# Side-chain swaps in a minibinder against pyrrolidone-carboxylate peptidase

The target was pyrrolidone-carboxylate peptidase from Saccharolobus islandicus.

Target sequence: MTVLLFGFEPFLEYKENPSQLIVEALNGSTILKEEVKGVILPVEYEKIEDLIVTKIREMKPILTLGIGVAPGRAKITPEKIAINYKYSREGDNAGKKYKGEKIDPLGQDGIFTNIPVEDLVDLLNENGIPAELSLSAGSYLCNNAMYIIIREARKYNSLGGFIHVPLHESYAARIQRPIPSMSLDTMIRGIRLSMEFILTNKKENLTFS

Starting binder: SSPAQRARNAQRRAVLTFLIRQTAVRIKEVKAKLKRARKSGASGRKIRRLEFLLRHLQRALPRLRAQLEEVNNQ

The predicted pose of the binder on its target:
């Protein structure tokens, strides 16, 4: 069985993306006898759905987890909900932008992840890794990817979710103004711990009370 | 062994010693949290989460100690 881990290429003014670095560091590793397969998504509205759908269909992973950077956040933020909405003031890396279109014309307005995000927040904090729950993944590529991940994971009776991370410390050191950051090593450890927990408790999260 | 190798080993011993201490402190903290949670009748979900974390930390400690022992034998 496989864990599918998505990260993003750099975008806008950001010349590096910690989600790419985290995914690259974890790619090919093993967690509870499951191989981690890392994939870097383009920051392009027109490309991400087909890439995510194709990878999930081909690999049928037990867990699909997206990682994205949220500049300005100081903590790891597991995301509760994806919204069926594309809206951005800036274009993507191909110049495309949207002003309120649906991701899935036939889909629900909002869908909850089936990974245990509340437990992940508590677990990370109990292990000294700053975390808090997020109720908004935005309306740009990260929310778009999250929506598709959750929808496709449900189709295959698997787990799907998304976690936002701060900027990494070495990048923040090159910025002259104050900006929140977290060490890349801490973020890698936090994501690995999160995946291990999710896999250990997968039956509970796929079962409804 | 070379002076460069001895310096690398000394640095590695220092890092491993710190990690072992930090892990041991966290184990004590999680054990205390788990004891309080059981005594106060916390949810089964919270108990299982703390038990998971304790097992995770307890598995890490002997691995770190083995790494330190390897460095000490060089």
């Amino acid at each position: 069985m496989t864990v599918l881990l998505f990260g993003f290429e750099p975008f806008l003014e950001y010349k590096e993306n910690p989600s790419q670095l985290i995914v690259e560091a974890l790619n090919g590793s093993t967690i509870l006898k499951e191989e981690v397969k890392g994939v870097i998504l383009p920051v392009e509205y027109e490309k991400i759905e087909d890439l995510i759908v194709t990878k999930i269909r081909e690999m049928k992973p037990i867990l699909t987890l997206g990682i994205g950077v949220a500049p300005g956040r100081a903590k790891i933020t597991p995301e509760k909900i994806a919204i069926n909405y594309k809206y951005s003031r800036e274009g993507d890396n191909a110049g495309k932008k949207y002003k309120g279109e649906k991701i899935d014309p036939l889909g629900q307005d909002g869908i909850f992840t089936n990974i245990p995000v509340e437990d992940l927040v508590d677990l990370l904090n109990e292990n000294g890794i700053p975390a808090e729950l997020s109720l908004s993944a935005g309306s740009y590529l990260c929310n778009n990817a999250m929506y598709i991940i959750i929808r496709e994971a449900r189709k295959y009776n698997s787990l799907g979710g998304f976690i936002h991370v701060p900027l990494h410390e070495s990048y923040a050191a090159r910025i002259q103004r104050p900006i929140p950051s977290m060490s890349l090593d801490t973020m890698i450890r936090g994501i690995r711990l999160s995946m291990e927990f999710i896999l250990t408790n997968k039956k509970e999260n796929l079962t409804f009370s | 062994s070379s002076p460069a190798q001895r310096a690398r080993n000394a640095q590695r011993r220092a890092v491993l010693t710190f990690l072992i201490r930090q892990t041991a402190v966290r184990i004590k903290e999680v054990k205390a949290k788990l004891k309080r949670a059981r005594k106060s009748g916390a949810s089964g979900r919270k108990i299982r989460r703390l038990e998971f974390l304790l097992r995770h930390l307890q598995r890490a400690l002997p691995r770190l100690r083995a790494q330190l022992e390897e460095v000490n034998n060089q």

All structures and binding effects here were inferred by computation, not observed in experiments.

## 1. R26->L

Binder R26, in helix 1, rested against target N127. Grafting R26->L onto the starting design loosened its predicted grip. Leucine still reached N127, and binder K33 gained a salt bridge to target E126, but losses elsewhere, including binder H56's hydrogen bond to target E196, may have outweighed that.

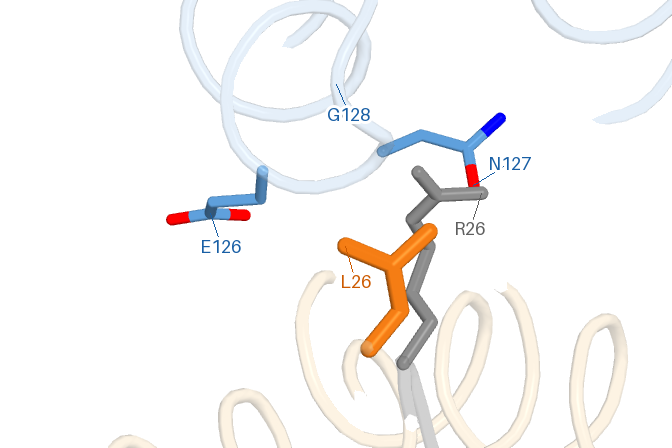
R26->L near target E126, N127 and G128, with the old side chain gray, the new one orange and target residues blue. The close-ups each come from a single predicted structure, whose polar contacts are dashed; the text goes by what most predictions agree on, which may be fewer bonds.

## 2. R6->A

Binder R6, early in helix 1, had no lasting target contact. For R6->A, predicted binding was about steady, and the swap was not kept. Alanine also stayed clear of the target, and small gains and losses elsewhere apparently balanced out.

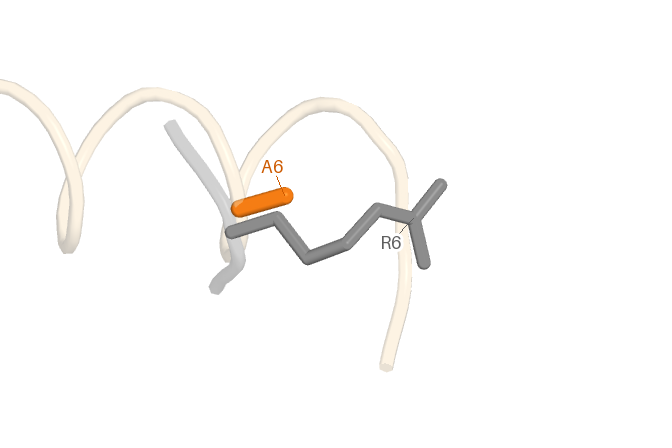
R6->A, with the old binder overlaid on the new pose and no target residue close enough to draw.

## 3. F52->K

Binder F52, in helix 2, lay against target L123, L193, E196, F197 and T200. The prediction for F52->K was a large setback. The mutant could not be placed reliably, probably because a charged lysine suited this largely hydrophobic patch poorly.

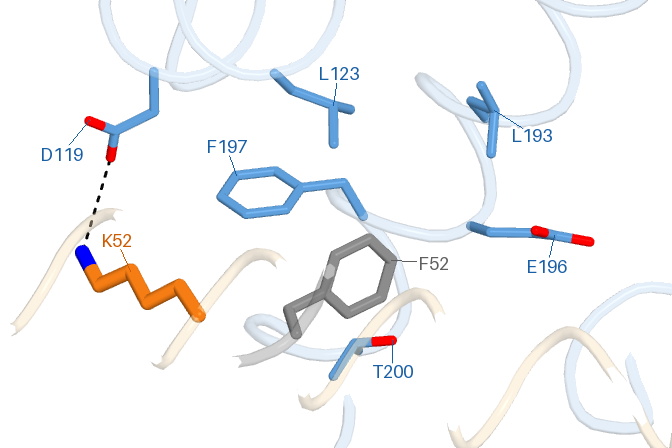
F52->K with target D119, L123, L193, E196, F197 and T200.

## 4. R26->T

This swap returned to binder R26, the neighbor of target N127. Computed against the working design, R26->T was slightly positive for binding and was carried forward. Threonine only grazed target E126 and N127, and binder R48 lost its salt bridge to target E204. The contacts did not explain the gain, nor did shortening alone, since leucine had fared worse.

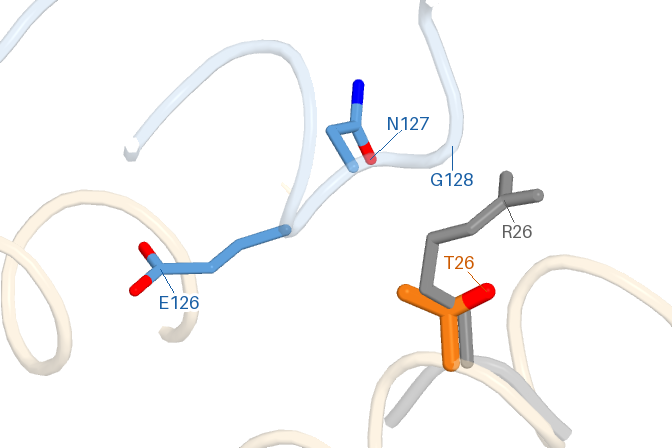
R26->T beside target E126, N127 and G128.

## 5. R45->Y

Binder R45, in helix 2, leaned on target D119 and formed a salt bridge with it. Putting R45->Y into the working design greatly loosened its modelled grip. No dependable binding arrangement emerged, likely because neutral tyrosine could not replace the charge pairing.

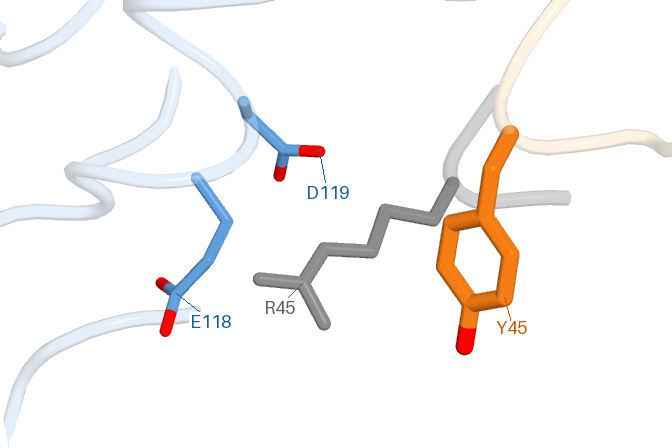
R45->Y beside target E118 and D119.

## 6. R49->F

Binder R49, in helix 2, formed salt bridges with target D119, D122 and E126 and also touched L123 and F197. For R49->F, predicted binding was far lower. The binder's placement became uncertain. Phenylalanine might have suited the hydrophobic neighbors, but it offered no charge to the acidic cluster.

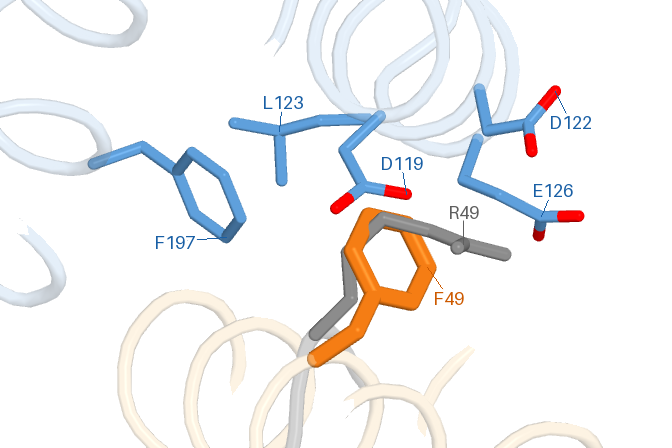
R49->F with target D119, D122, L123, E126 and F197.

## 7. F52->L

The ring of binder F52 covered the target patch around L123, L193 and F197. In summary, F52->L was a large predicted setback. No trustworthy complex resulted. Hydrophobicity alone seemed insufficient, suggesting that the ring's size and flat shape mattered.

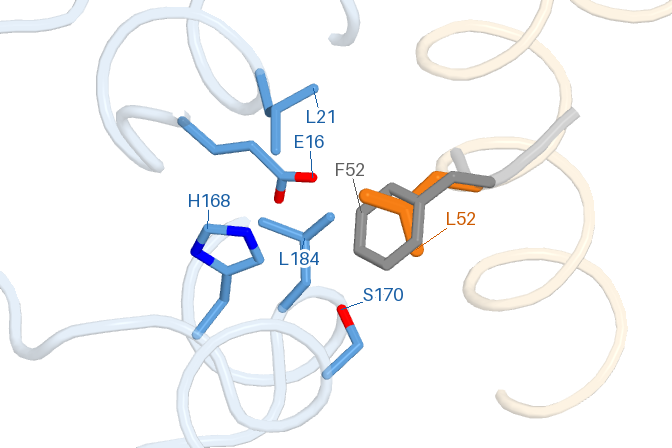
F52->L, with the old binder overlaid on the new pose and target E16, L21, H168, S170 and L184 drawn.

## 8. R65->K

Binder R65, in helix 2, made no persistent contact with the target. Compared with the working design, R65->K was computed to be roughly flat for binding and was left out. Lysine kept the charge and remained off the interface. Binder R48 regained its salt bridge to target E204 without evident benefit.

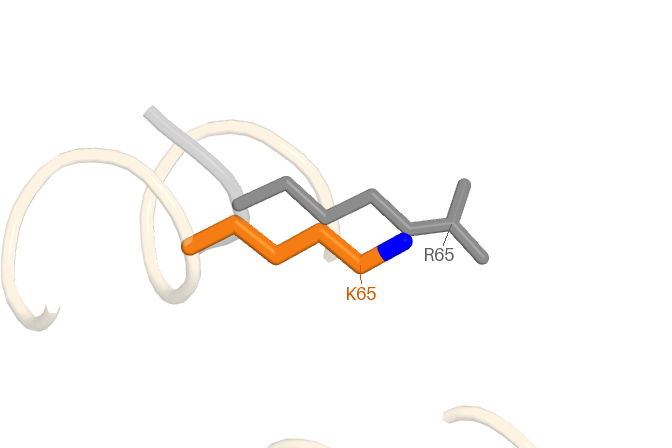
R65->K, with no target residue close enough to draw.

## 9. N73->R

Binder N73 sat at the end of helix 2, without a regular target partner. Adding N73->R left the predicted grip essentially unchanged, so asparagine stayed. Arginine found no partner either. Binder L50 gained contact with target E126 while binder R59 lost its salt bridge to target E196, perhaps an even trade.

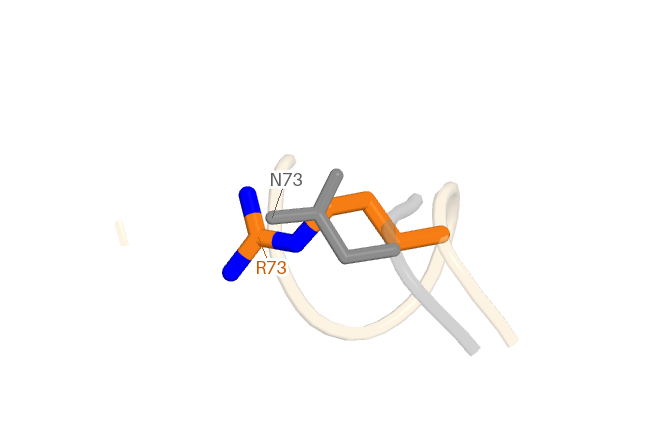
N73->R, with no target residue within drawing range.

## 10. L53->R

Binder L53, in helix 2, nestled against target L123, E126 and N127. With L53->R, modelled binding was much lower. The mutant had no well-defined position on the target. Although E126 offered an opposite charge, arginine was probably too long and polar to replace leucine's close fit.

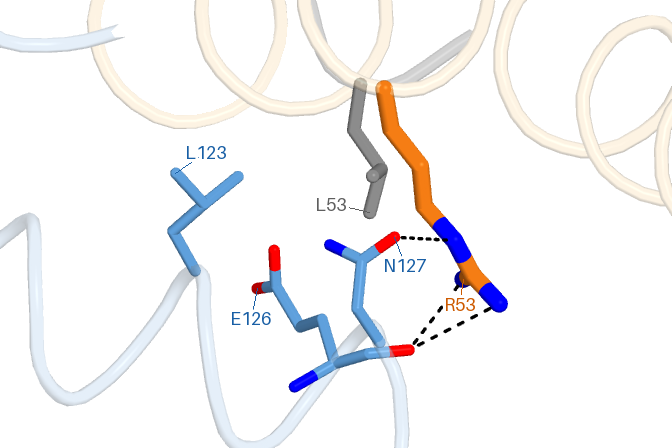
L53->R beside target L123, E126 and N127.

## 11. L57->Q

Binder L57, in helix 2, only brushed target N127. L57->Q amounted to a major computed setback. No reliable complex was found, which so light a contact did not explain. Leucine may have helped hold the binder's helices together.

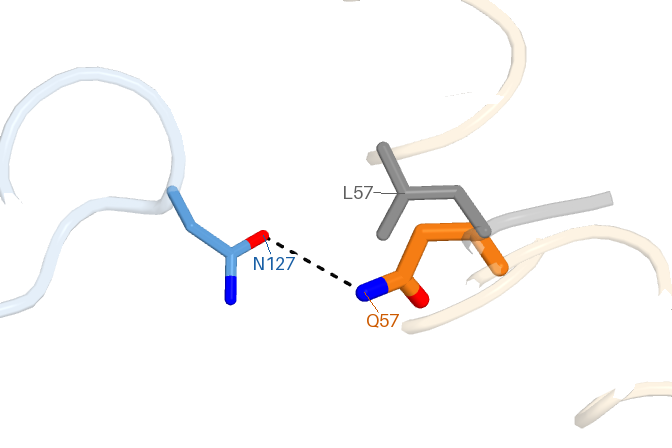
L57->Q beside target N127.

## 12. L50->Q

Binder L50, in helix 2, made marginal contact with target E126. Computed against the working design, L50->Q was strongly negative for binding. The binding arrangement was unresolved. Polar glutamine may have disturbed hydrophobic support for the neighboring interface residues.

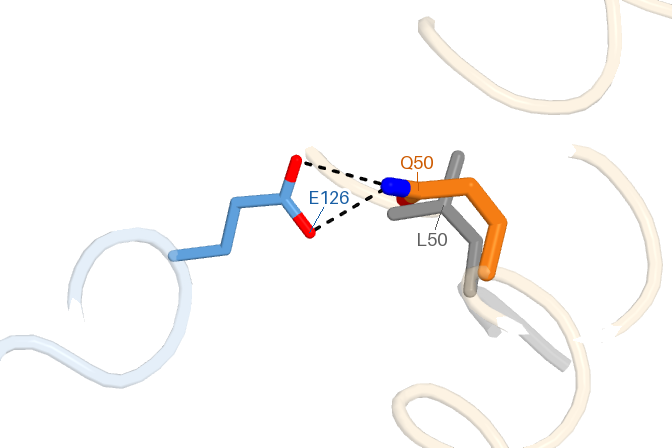
L50->Q beside target E126.

## 13. V15->Q

Binder V15, in helix 1, had no consistent target contact. Grafting V15->Q onto the working design slightly improved its predicted grip, and the swap was kept. Glutamine did not engage the target either, but binder L19, T26 and L50 now settled against target R189, N127 and E126, respectively. Any benefit was probably indirect.

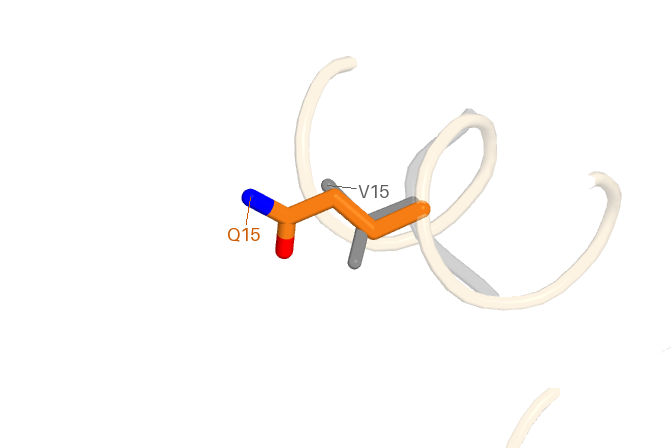
V15->Q, with the old binder overlaid on the new pose and no target residue near enough to show.

## 14. H56->Y

Binder H56, in helix 2, touched target L193 and hydrogen-bonded to target E196. For H56->Y, predicted binding was higher, and the mutant became the working design. Tyrosine lay against both L193 and E196 without that hydrogen bond, while binder T26 eased off target N127. The larger ring plausibly repaid these losses by covering more surface.

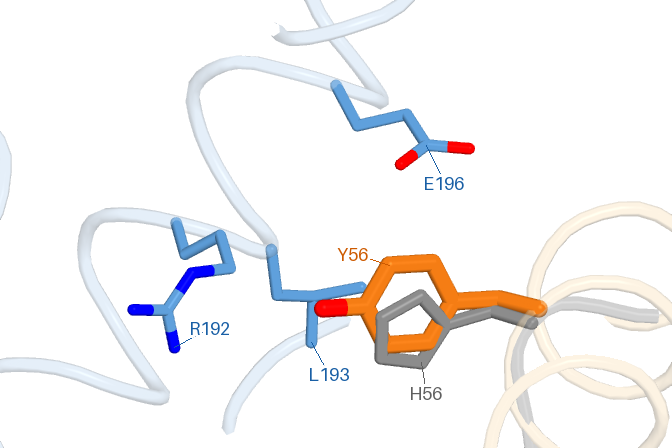
H56->Y beside target R192, L193 and E196.

## 15. F52->S

Binder F52, now one turn from Y56, still occupied the target patch around L123, L193 and F197. The modelled verdict on F52->S was a severe setback. No convincing placement emerged. Small, polar serine presumably left the patch uncovered, consistent with a need for the ring.

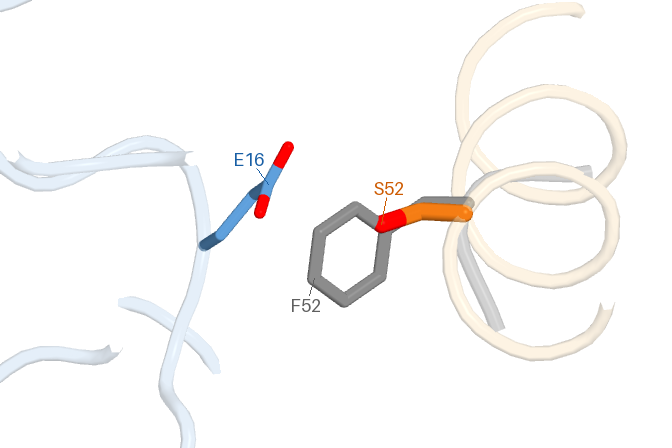
F52->S, with the old binder overlaid on the new pose and target E16 drawn.

## 16. L53->N

Binder L53 by now touched target L193 as well as L123, E126 and N127. Against the working design, L53->N was computed as negative for binding and was dropped. Asparagine kept L123 and hydrogen-bonded to E126 and N127, but lost L193. Binder R49 also left target L123, while binder K33 gained a salt bridge to target E126. The new polar contacts apparently could not repay the lost hydrophobic packing.

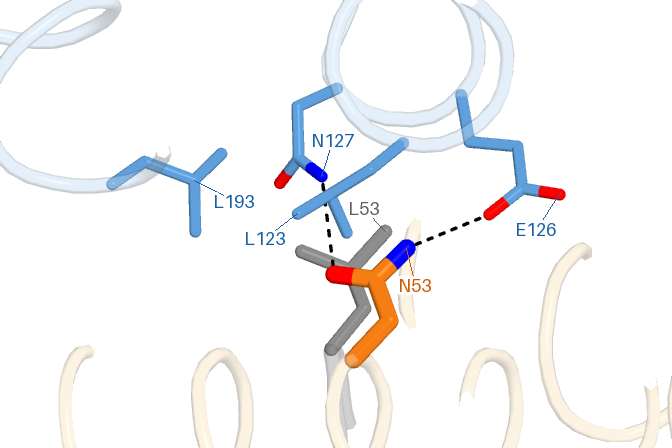
L53->N with target L123, E126, N127 and L193.

## The final design and the target's preferences

The best design carried V15->Q, R26->T and H56->Y. It was predicted to bind far better than the start, with moderate confidence in its interface.

Final binder: SSPAQRARNAQRRAQLTFLIRQTAVTIKEVKAKLKRARKSGASGRKIRRLEFLLRYLQRALPRLRAQLEEVNNQ

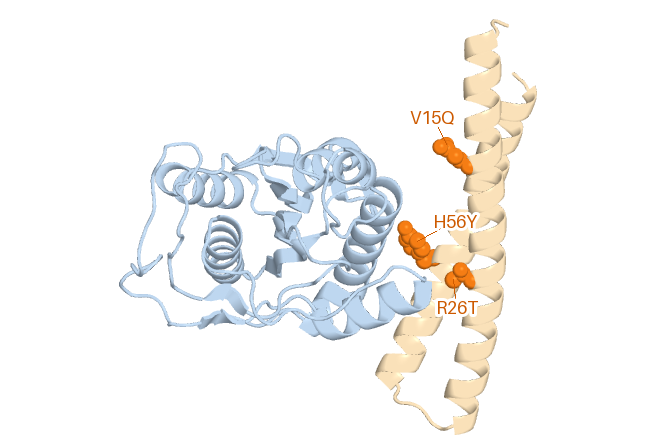
The final complex, with the target pale blue, the binder pale orange and the side chains from V15->Q, R26->T and H56->Y as orange spheres.

The predictions favored an interface carried by binder helix 2, with a hydrophobic center and charged edges. At the center, they preferred phenylalanine at 52 and leucine at 53 against target L123 and L193, and tyrosine over histidine at 56. At the edge, they favored arginine at 45 for target D119 and at 49 for target D119, D122 and E126. Binder R59 paired with target E196 but was never swapped.

In helix 1, glutamine at 15 and threonine at 26 were slightly favored, whereas leucine at 26 was disfavored. The swaps at 6, 65 and 73 mattered little. The predictions argued against replacing binder R45 or R49 with aromatics, removing the ring at 52, or putting polar side chains at 50, 53 or 57, even where leucine scarcely reached the target.